A tyrosine on a beta strand marks the centre of this site on the DUF2794 domain-containing protein from Alphaproteobacteria, with a helix running alongside. The binder is a nanobody (VHH). Every structure and binding outcome here is a computer prediction, and none has been measured in the lab.

Target sequence: MSDTDPIYAAARGAELVRFPVAAKERISFDRQELREIFNLYGRKVVSGEWRDYALDFLKDRAVFSVFRRASEMPLYRIVKDPALARRQGTYAVITATGLVVKRGHELRNVLRVLDKPRLLVN

Starting nanobody: QVQLVESGGGLVQAGGSLRLSCAASGFTFSDYNMAWFRRAPGKEREFVAAIFSIADITFYTDSVKGRFTISRDHAKNTVSLQMNSLRPEDTAVYYCAADSILRSRLSEPDYWGQGTRVTVSA

Structure prediction before any mutation:
């Protein structure tokens, strides 16, 4: 399954999660990036704003999509695009319609646009 | 075949403690996020706690935060829910659930256990 990324979490002591980053032609999130993304995701799930997610590792970018329900359009995409590292930045938050809400060089700063309080009912 | 088997439910007085356990089989445990849900009499099933395989990141619904602790044991393929300072409103059937690390559907988890009943008397 060359086009299907294997899922790993080989954790003795729960410290190691192995992703299909060994596929040299795919862009992925590293461990610290995933920690930042999932910490935000957890807060949003608890608040009821988000429910479902999908991770996609592509040839030119990595994408974390977040949903109210996976059968619906994503509410947002968090994108890592290394080709833009020397321009407006590697990381972006993008809406369902493709509007770039924030782009930047540091993931933590880009994610803050999603961390601002916004009351969503379901 | 995937199986999730809960245990540890029972009758306990308010202020008491219980520890729920969920034994998982039929899948690679580290490839899945684990969660606990509960259903109180006459109510819909609600999210309680989750532990994500990435760095064992945990999050909890507000009503149990500080009282409940989710944990996993990779060697035994179990997830546990330590429930302290129990209240009558915690009375419910508690369900273990599992979702893929790449595609999480906390709105409709992929796999469910049979449930274990917890009754908290005044």
């Amino acid at each position: 399954m060359s086009d299907t990324d294997p899922i790993y979490a080989a954790a003795r002591g729960a410290e190691l999660v192995r992703f299909p980053v060994a596929a040299k032609e795919r862009i992925s999130f590293d461990r610290q990036e995933l920690r930042e993304i999932f910490n935000l995701y957890g807060r949003k799930v608890v608040s009821g704003e988000w429910r479902d997610y999908a991770l996609d590792f592509l040839k030119d970018r990595a994408v974390f999509s977040v949903f109210r329900r996976a059968s619906e359009m994503p509410l947002y995409r968090i994108v890592k695009d290394p080709a833009l590292a020397r321009r407006q930045g590697t990381y972006a938050v993008i809406t369902a319609t493709g509007l770039v809400v924030k782009r930047g060089h540091e993931l933590r700063n880009v994610l803050r646009v999603l961390d601002k309080p916004r009351l969503l009912v379901n | 075949q995937v199986q999730l088997v809960e245990s540890g439910g029972g009758l306990v007085q308010a202020g008491g403690s219980l520890r729920l356990s969920c034994a998982a089989s039929g899948f690679t445990f580290s490839d899945y996020n684990m969660a606990w849900f509960r259903r109180a009499p006459g109510k819909e099933r609600e999210f309680v706690a989750a532990i994500f395989s990435i760095a064992d990141i945990t999050f909890y619904t507000d009503s149990v935060k500080g009282r409940f602790t989710i944990s996993r044991d990779h060697a035994k393929n179990t997830v546990s829910l330590q429930m302290n300072s129990l209240r009558p409103e915690d009375t419910a059937v508690y369900y273990c659930a599992a979702d893929s690390i790449l595609r999480s559907r906390l709105s409709e988890p992929d796999y469910w256990g049979q449930g274990t009943r917890v009754t908290v008397s005044a």

Numbering is sequential along each chain, with no antibody scheme, and that tyrosine is target Tyr53. The nanobody's CDR3 lies along the strand, while CDR2 covers the helix. Each variant is made from, and compared with, the best design so far, called the template.

## Variant 1: position 56

The first change is leucine in place of binder Asp56, a CDR2 residue with no steady target contact. Computed binding is essentially unchanged, so the template stays. Leucine finds no lasting partner either, which probably explains why removing the charge matters so little.

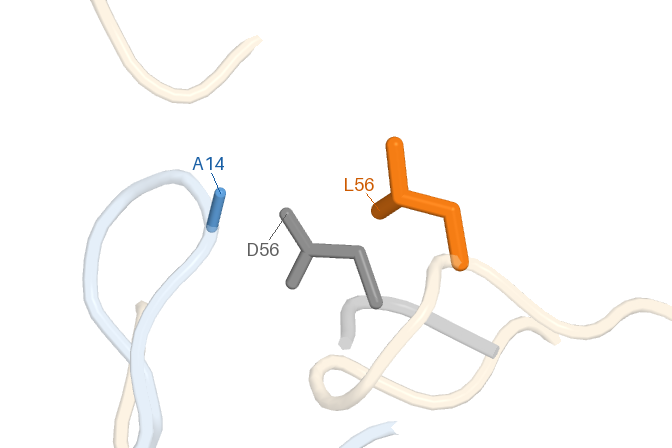
Leucine in place of binder Asp56 near target Ala14, with the old side chain gray, the new one orange and the target blue. These views use one predicted model apiece and draw its polar contacts as dashes; the discussion ignores those that don't recur across predictions.

## Variant 2: positions 102 and 104

CDR3 gets arginine in place of Leu102 and leucine in place of Ser104. The old residues rest against target Leu55 and Tyr53, respectively, and form backbone hydrogen bonds with them. This variant scores below the template.

The nanobody shifts, Arg102 ends up near the like charge of target Arg26, and Leu104 only grazes the site. Lost backbone pairing and charge repulsion are plausible causes, though neither change is tested alone.

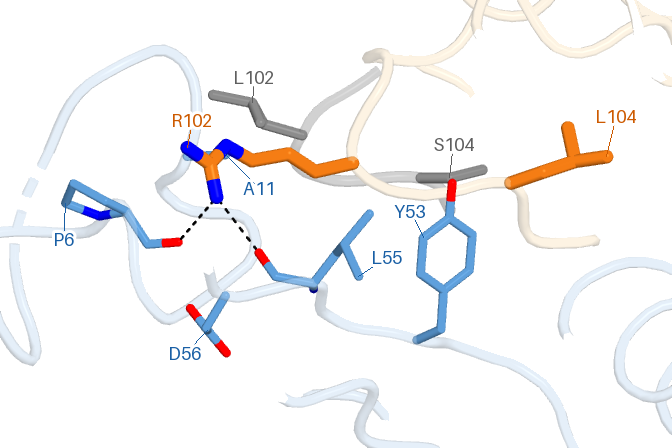
Arginine in place of Leu102 and leucine in place of Ser104 near target Tyr53, Leu55 and Asp56, with the old binder overlaid on the new pose.

## Variant 3: positions 104 and 106

Next come glutamate in place of binder Ser104, which pairs with target Tyr53, and arginine in place of binder Leu106, which sits against target Tyr41 and Val45. Computed binding goes down sharply. The nanobody can no longer be placed reliably, perhaps because both changes bring charge to a largely nonpolar surface.

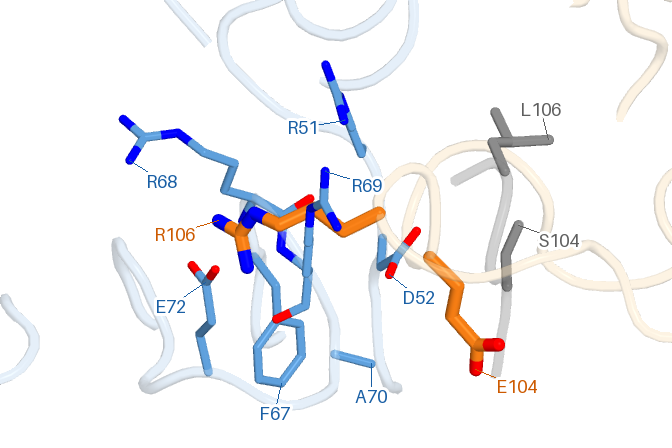
Glutamate in place of Ser104 and arginine in place of Leu106, overlaid on the earlier pose near target Arg51, Asp52 and Arg68.

## Variant 4: position 104

Here the only change is asparagine in place of binder Ser104, the backbone partner of target Tyr53. The variant is predicted to bind far better and becomes the template.

Asn104 makes the same contacts as serine, so these do not explain the gain. A slightly larger polar side chain may simply fit the space beside the tyrosine better.

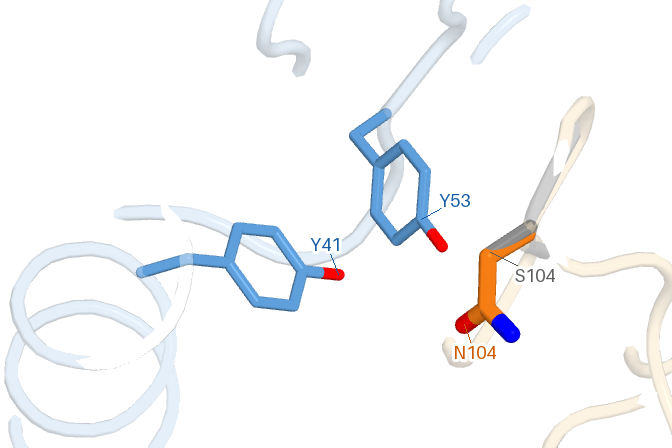
Asparagine in place of Ser104, with target Tyr41 and Tyr53.

## Variant 5: positions 52 and 54

CDR2 takes arginine in place of Phe52 and leucine in place of Ile54. The phenylalanine nestles among target Phe38, Tyr41 and Tyr53, and the isoleucine touches target Leu34 and Phe38. The result is a much poorer predicted binder, with no dependable binding geometry. Putting a charge into an aromatic cluster is a likely problem, but the leucine may contribute.

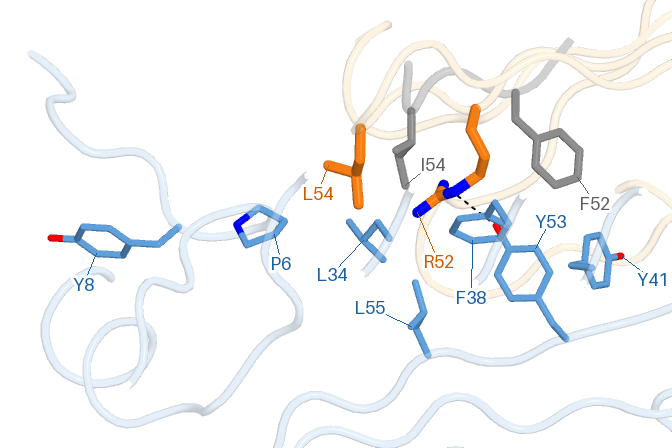
Arginine in place of Phe52 and leucine in place of Ile54, with target Leu34, Phe38, Tyr41 and Tyr53.

## Variant 6: position 106

This variant has isoleucine in place of binder Leu106, whose side chain meets target Tyr41 and Val45 while its backbone bonds to target Asp52. It scores far below the template.

Isoleucine keeps the backbone bond and the valine contact, but trades target Tyr41 for Arg51, which binder Ser107 stops packing against. These are modest differences for so large a drop. Branching close to the backbone may suit this spot poorly.

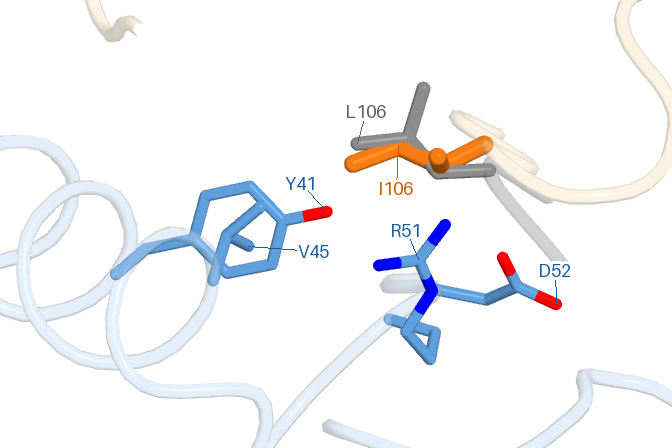
Isoleucine in place of Leu106, with target Tyr41, Val45, Arg51 and Asp52.

## Variant 7: positions 59 and 103

The binder receives serine in place of Phe59 and phenylalanine in place of Arg103. Phe59 covers the target helix at Tyr41, Gly42, Val45 and Val46. Arg103 lies on target Ala54, hydrogen-bonds to the backbone of target Leu55 and forms a salt bridge with target Asp56. Computed binding falls steeply.

In a shifted pose, serine hardly reaches the helix, and Phe103 touches target Ala54 and Ala70 without replacing arginine's polar bonds. Either loss could be responsible.

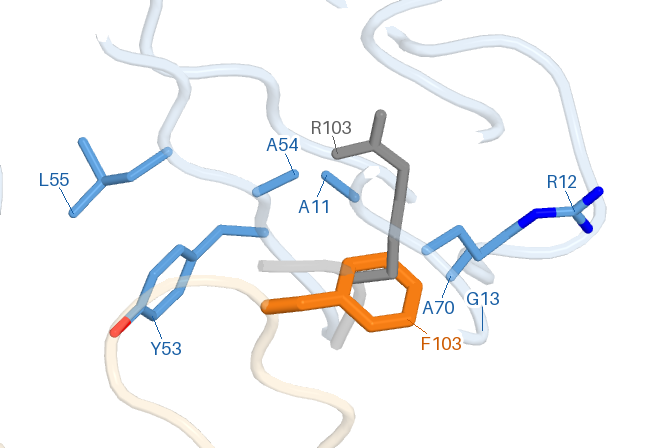
Phenylalanine in place of Arg103, with target Ala54, Leu55 and Ala70.

## Variant 8: positions 101 and 102

CDR3 now carries phenylalanine in place of Ile101, which touches target Tyr8, and glutamate in place of Leu102, which touches target Leu55 and Phe57. It is predicted to bind much worse.

Both backbone bonds survive, and Phe101 reaches target Phe38 and Leu55, but Glu102 loses leucine's packing. A carboxylate probably suits that greasy patch badly, although the added ring may also carry a cost.

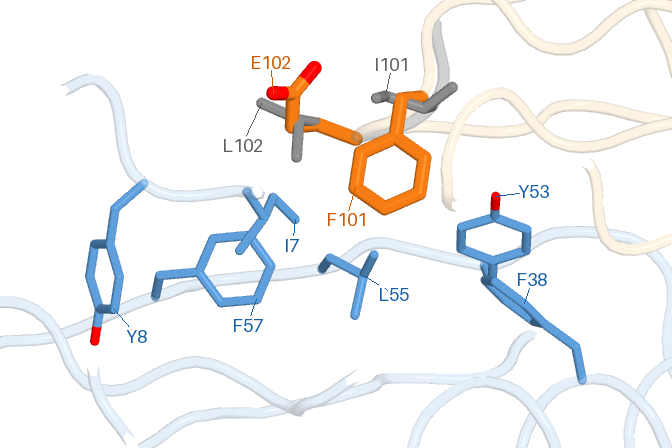
Phenylalanine in place of Ile101 and glutamate in place of Leu102, with target Tyr8, Phe38, Leu55 and Phe57.

## Variant 9: positions 104, 106 and 107

The binder changes are tryptophan in place of Asn104, lysine in place of Leu106 and histidine in place of Ser107. The asparagine pairs with target Tyr53, the leucine meets target Tyr41 and Val45, and the serine touches target Arg51 and bonds to target Asp52. The combination scores far below the template.

Trp104 keeps its pairing as the pose moves, but Lys106 and His107 only brush the target. Losing their packing and their hydrogen bonds to target Asp52 likely loosens this end of CDR3.

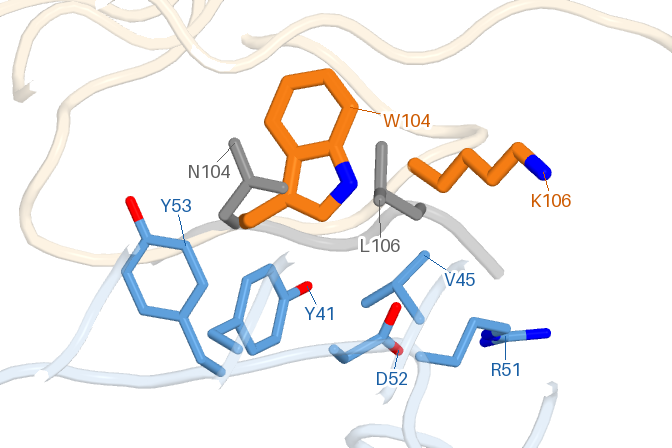
Tryptophan in place of Asn104 and lysine in place of Leu106, with target Tyr41, Val45, Asp52 and Tyr53.

## Variant 10: position 101

Leucine goes in place of binder Ile101, which contacts target Tyr8 and bonds through its backbone to target Tyr53. Computed binding goes down. The bond remains, but the contact with target Tyr8 disappears, as does that of binder Phe59 with target Val46. A beta-branched residue may support the loop better here.

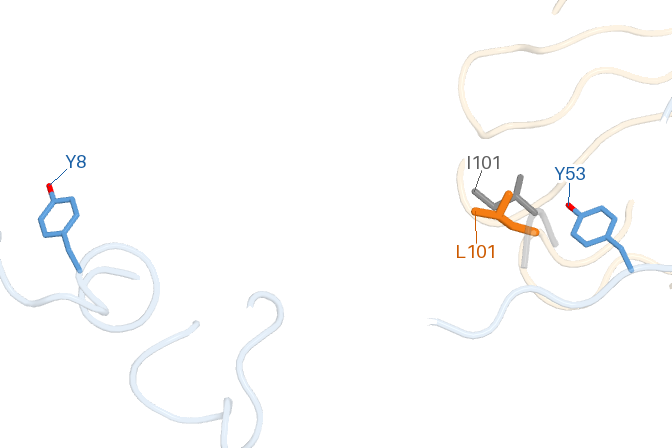
Leucine in place of Ile101, with target Tyr8 and Tyr53.

## Variant 11: position 106

Arginine in place of binder Leu106 now appears alone, at the contact with target Tyr41 and Val45. This is a far poorer predicted binder, and no trustworthy pose emerges. The change is therefore damaging without the glutamate of variant 3, presumably because a long, charged side chain cannot stand in for hydrophobic packing.

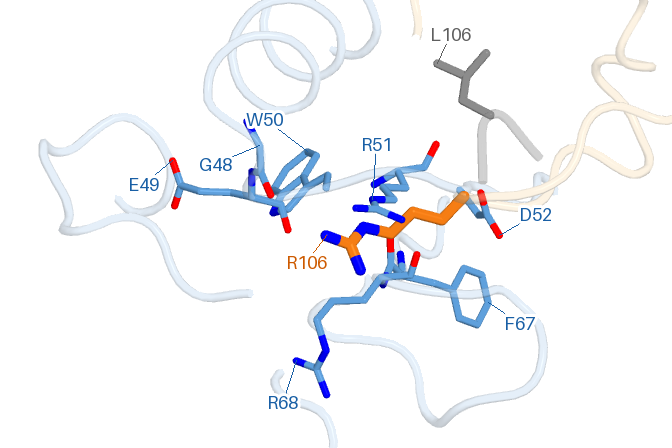
Arginine in place of Leu106, overlaid on the earlier pose near target Glu49, Trp50, Arg51 and Asp52.

## Variant 12: positions 57, 103 and 104

This binder has valine in place of Ile57, histidine in place of Arg103 and proline in place of Asn104. On the target, the isoleucine touches Arg35 and Phe38, the arginine bridges to Asp56, and the asparagine pairs with Tyr53. It is predicted to bind far worse, and its placement is uncertain.

Proline has no backbone NH for strand pairing, and histidine is shorter than arginine and mostly neutral. Either could hurt, but the three effects cannot be separated.

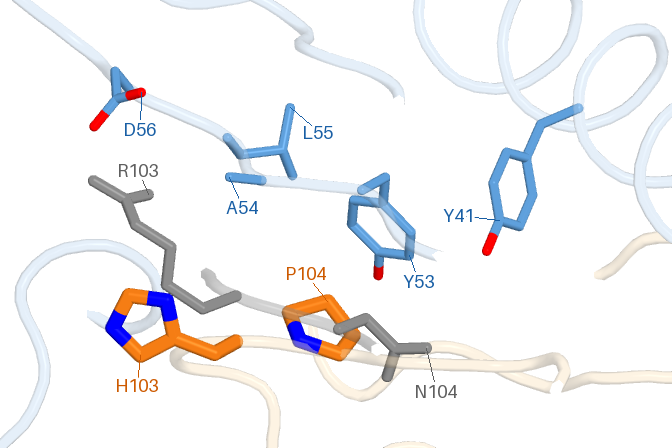
Histidine in place of Arg103 and proline in place of Asn104, with target Tyr53, Ala54, Leu55 and Asp56.

## Variant 13: position 103

The single change is lysine in place of binder Arg103, which engages target Ala54, Leu55 and Asp56. Computed binding drops a long way.

The pose shifts, and lysine merely skims target Tyr53. Positive charge alone appears insufficient. Arginine's broad guanidinium group can bond to a backbone and a carboxylate together, which is harder for lysine.

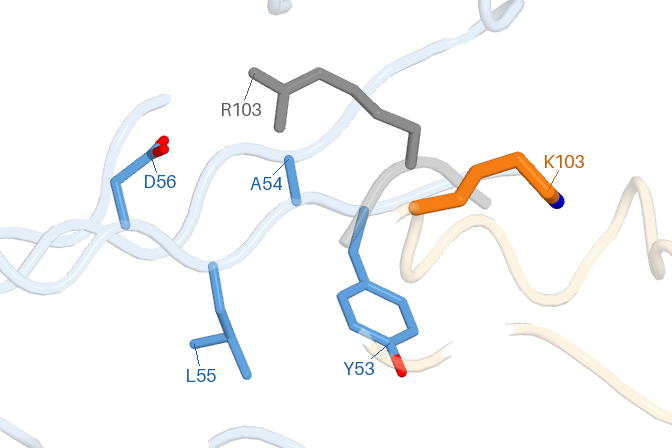
Lysine in place of Arg103, with target Tyr53, Ala54, Leu55 and Asp56.

## Variant 14: positions 57 and 105

The binder takes phenylalanine in place of Ile57, which lies on target Arg35 and Phe38, and lysine in place of Arg105, which lies on target Asp52 and Ala70. The pair scores above the template, and both changes carry forward.

The pose adjusts, with the new ring against target Phe38 and Asn39, while Lys105 keeps arginine's partners. Aromatic packing on the helix is a plausible reason, but neither change is isolated.

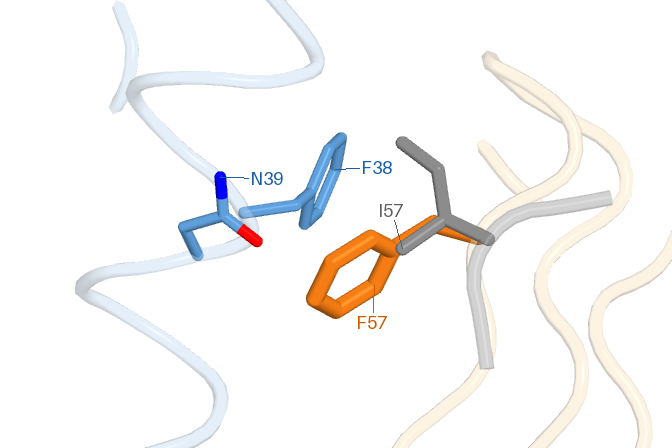
Phenylalanine in place of Ile57 near target Phe38 and Asn39, with the old binder overlaid on the new pose.

## Variant 15: position 101

This variant puts valine in place of binder Ile101, which in the current template makes only its backbone bond to target Tyr53. It scores about level with the template, so isoleucine stays.

The bond persists, although binder Leu106 loses target Tyr41 and binder Glu108 loses a salt bridge to target Arg69. Valine is also beta-branched, which fits the reading of variant 10.

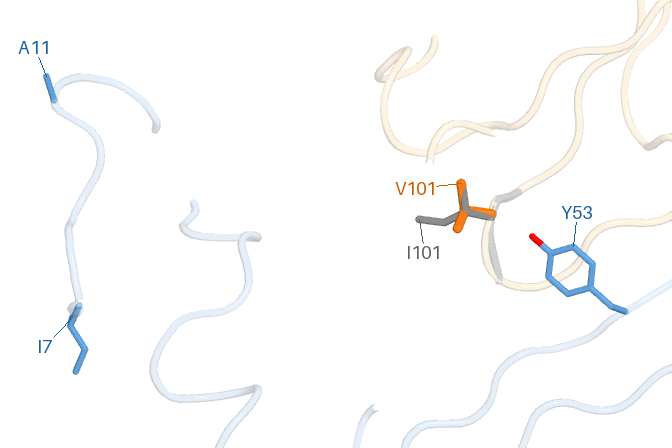
Valine in place of Ile101, with target Ile7, Ala11 and Tyr53.

## Variant 16: positions 30, 102 and 106

The binder gets valine in place of Ser30 in CDR1, tryptophan in place of Leu102 and phenylalanine in place of Leu106. Ser30 has no stable contact, Leu102 now touches target Arg12 and Leu55, and Leu106 touches target Tyr41 and Val45. Computed binding goes up, making this the template.

Trp102 spreads across target Ile7, Phe19, Leu55 and Phe57 with its backbone pairing intact. Phe106 keeps target Val45 and the bond to target Asp52, while Val30 just grazes target Tyr8. Binder Asn104 also gains a hydrogen bond to target Tyr41. Fuller hydrophobic coverage may explain the gain, but the credit belongs to the set.

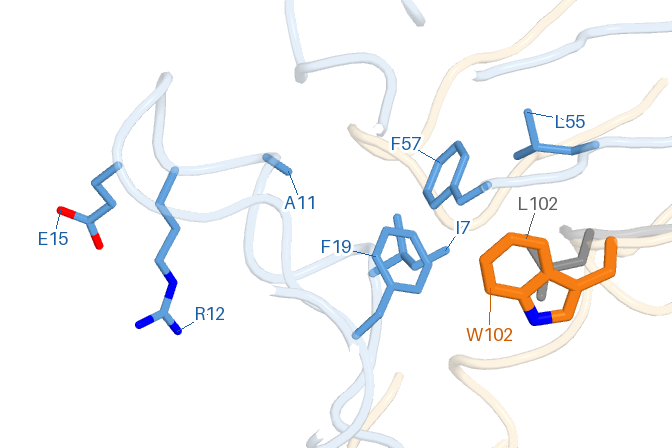
Tryptophan in place of Leu102, with target Ile7, Phe19, Leu55 and Phe57.

## Variant 17: positions 57, 104 and 105

Here the binder has isoleucine in place of Phe57, methionine in place of Asn104 and arginine in place of Lys105. On the target, the phenylalanine touches Phe38 and Asn39, the asparagine bonds to Tyr41 and Tyr53, and the lysine meets Asp52 and Ala70. The variant is a much poorer predicted binder.

Methionine loses the bond to target Tyr41, the pose shifts, and binder Arg103 lets go of the strand. The other two changes restore earlier residues and keep their contacts, so suspicion falls on methionine, without proof.

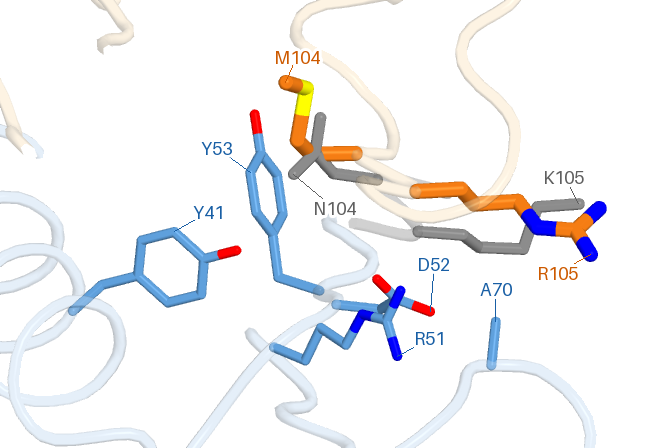
Methionine in place of Asn104 and arginine in place of Lys105, with target Tyr41, Asp52, Tyr53 and Ala70.

## What the predictions favor

The best design is variant 16, which is predicted to bind far better than the start. It carries Val30, Phe57, Trp102, Asn104, Lys105 and Phe106.

Final nanobody: QVQLVESGGGLVQAGGSLRLSCAASGFTFVDYNMAWFRRAPGKEREFVAAIFSIADFTFYTDSVKGRFTISRDHAKNTVSLQMNSLRPEDTAVYYCAADSIWRNKFSEPDYWGQGTRVTVSA

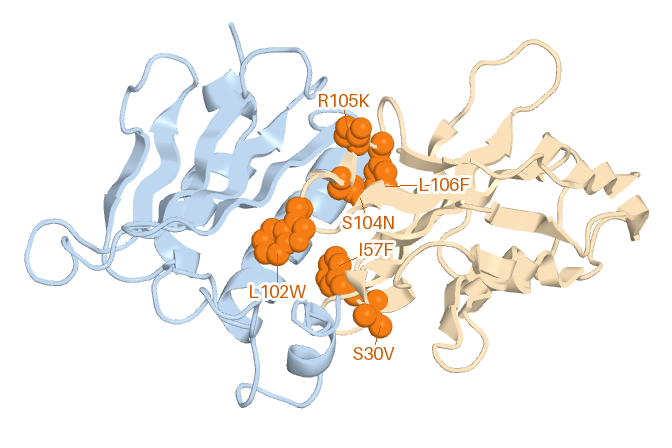
The final complex, with the target pale blue, the binder pale orange and side chains that differ from the start as orange spheres.

The predictions favor a CDR3 whose backbone bonds to target Asp52, Tyr53 and Leu55. Along that binder loop, they prefer isoleucine or valine at 101, a large hydrophobic residue at 102, arginine at 103 and asparagine at 104, the only gain traced to a single change. Position 106 suits leucine or, in the combination tried, phenylalanine, and Ser107 supplies hydrogen bonding to target Asp52.

Over the target helix, the favored designs present a hydrophobic CDR2 face of Phe52, Ile54, Phe57 and Phe59, though the evidence there comes from combined changes. The predictions argue against charge at binder positions 52, 102 and 106, and against anything that disturbs the strand pairing. Even conservative changes need care: leucine at 101 lowers computed binding, and lysine at 103 or isoleucine at 106 lowers it greatly.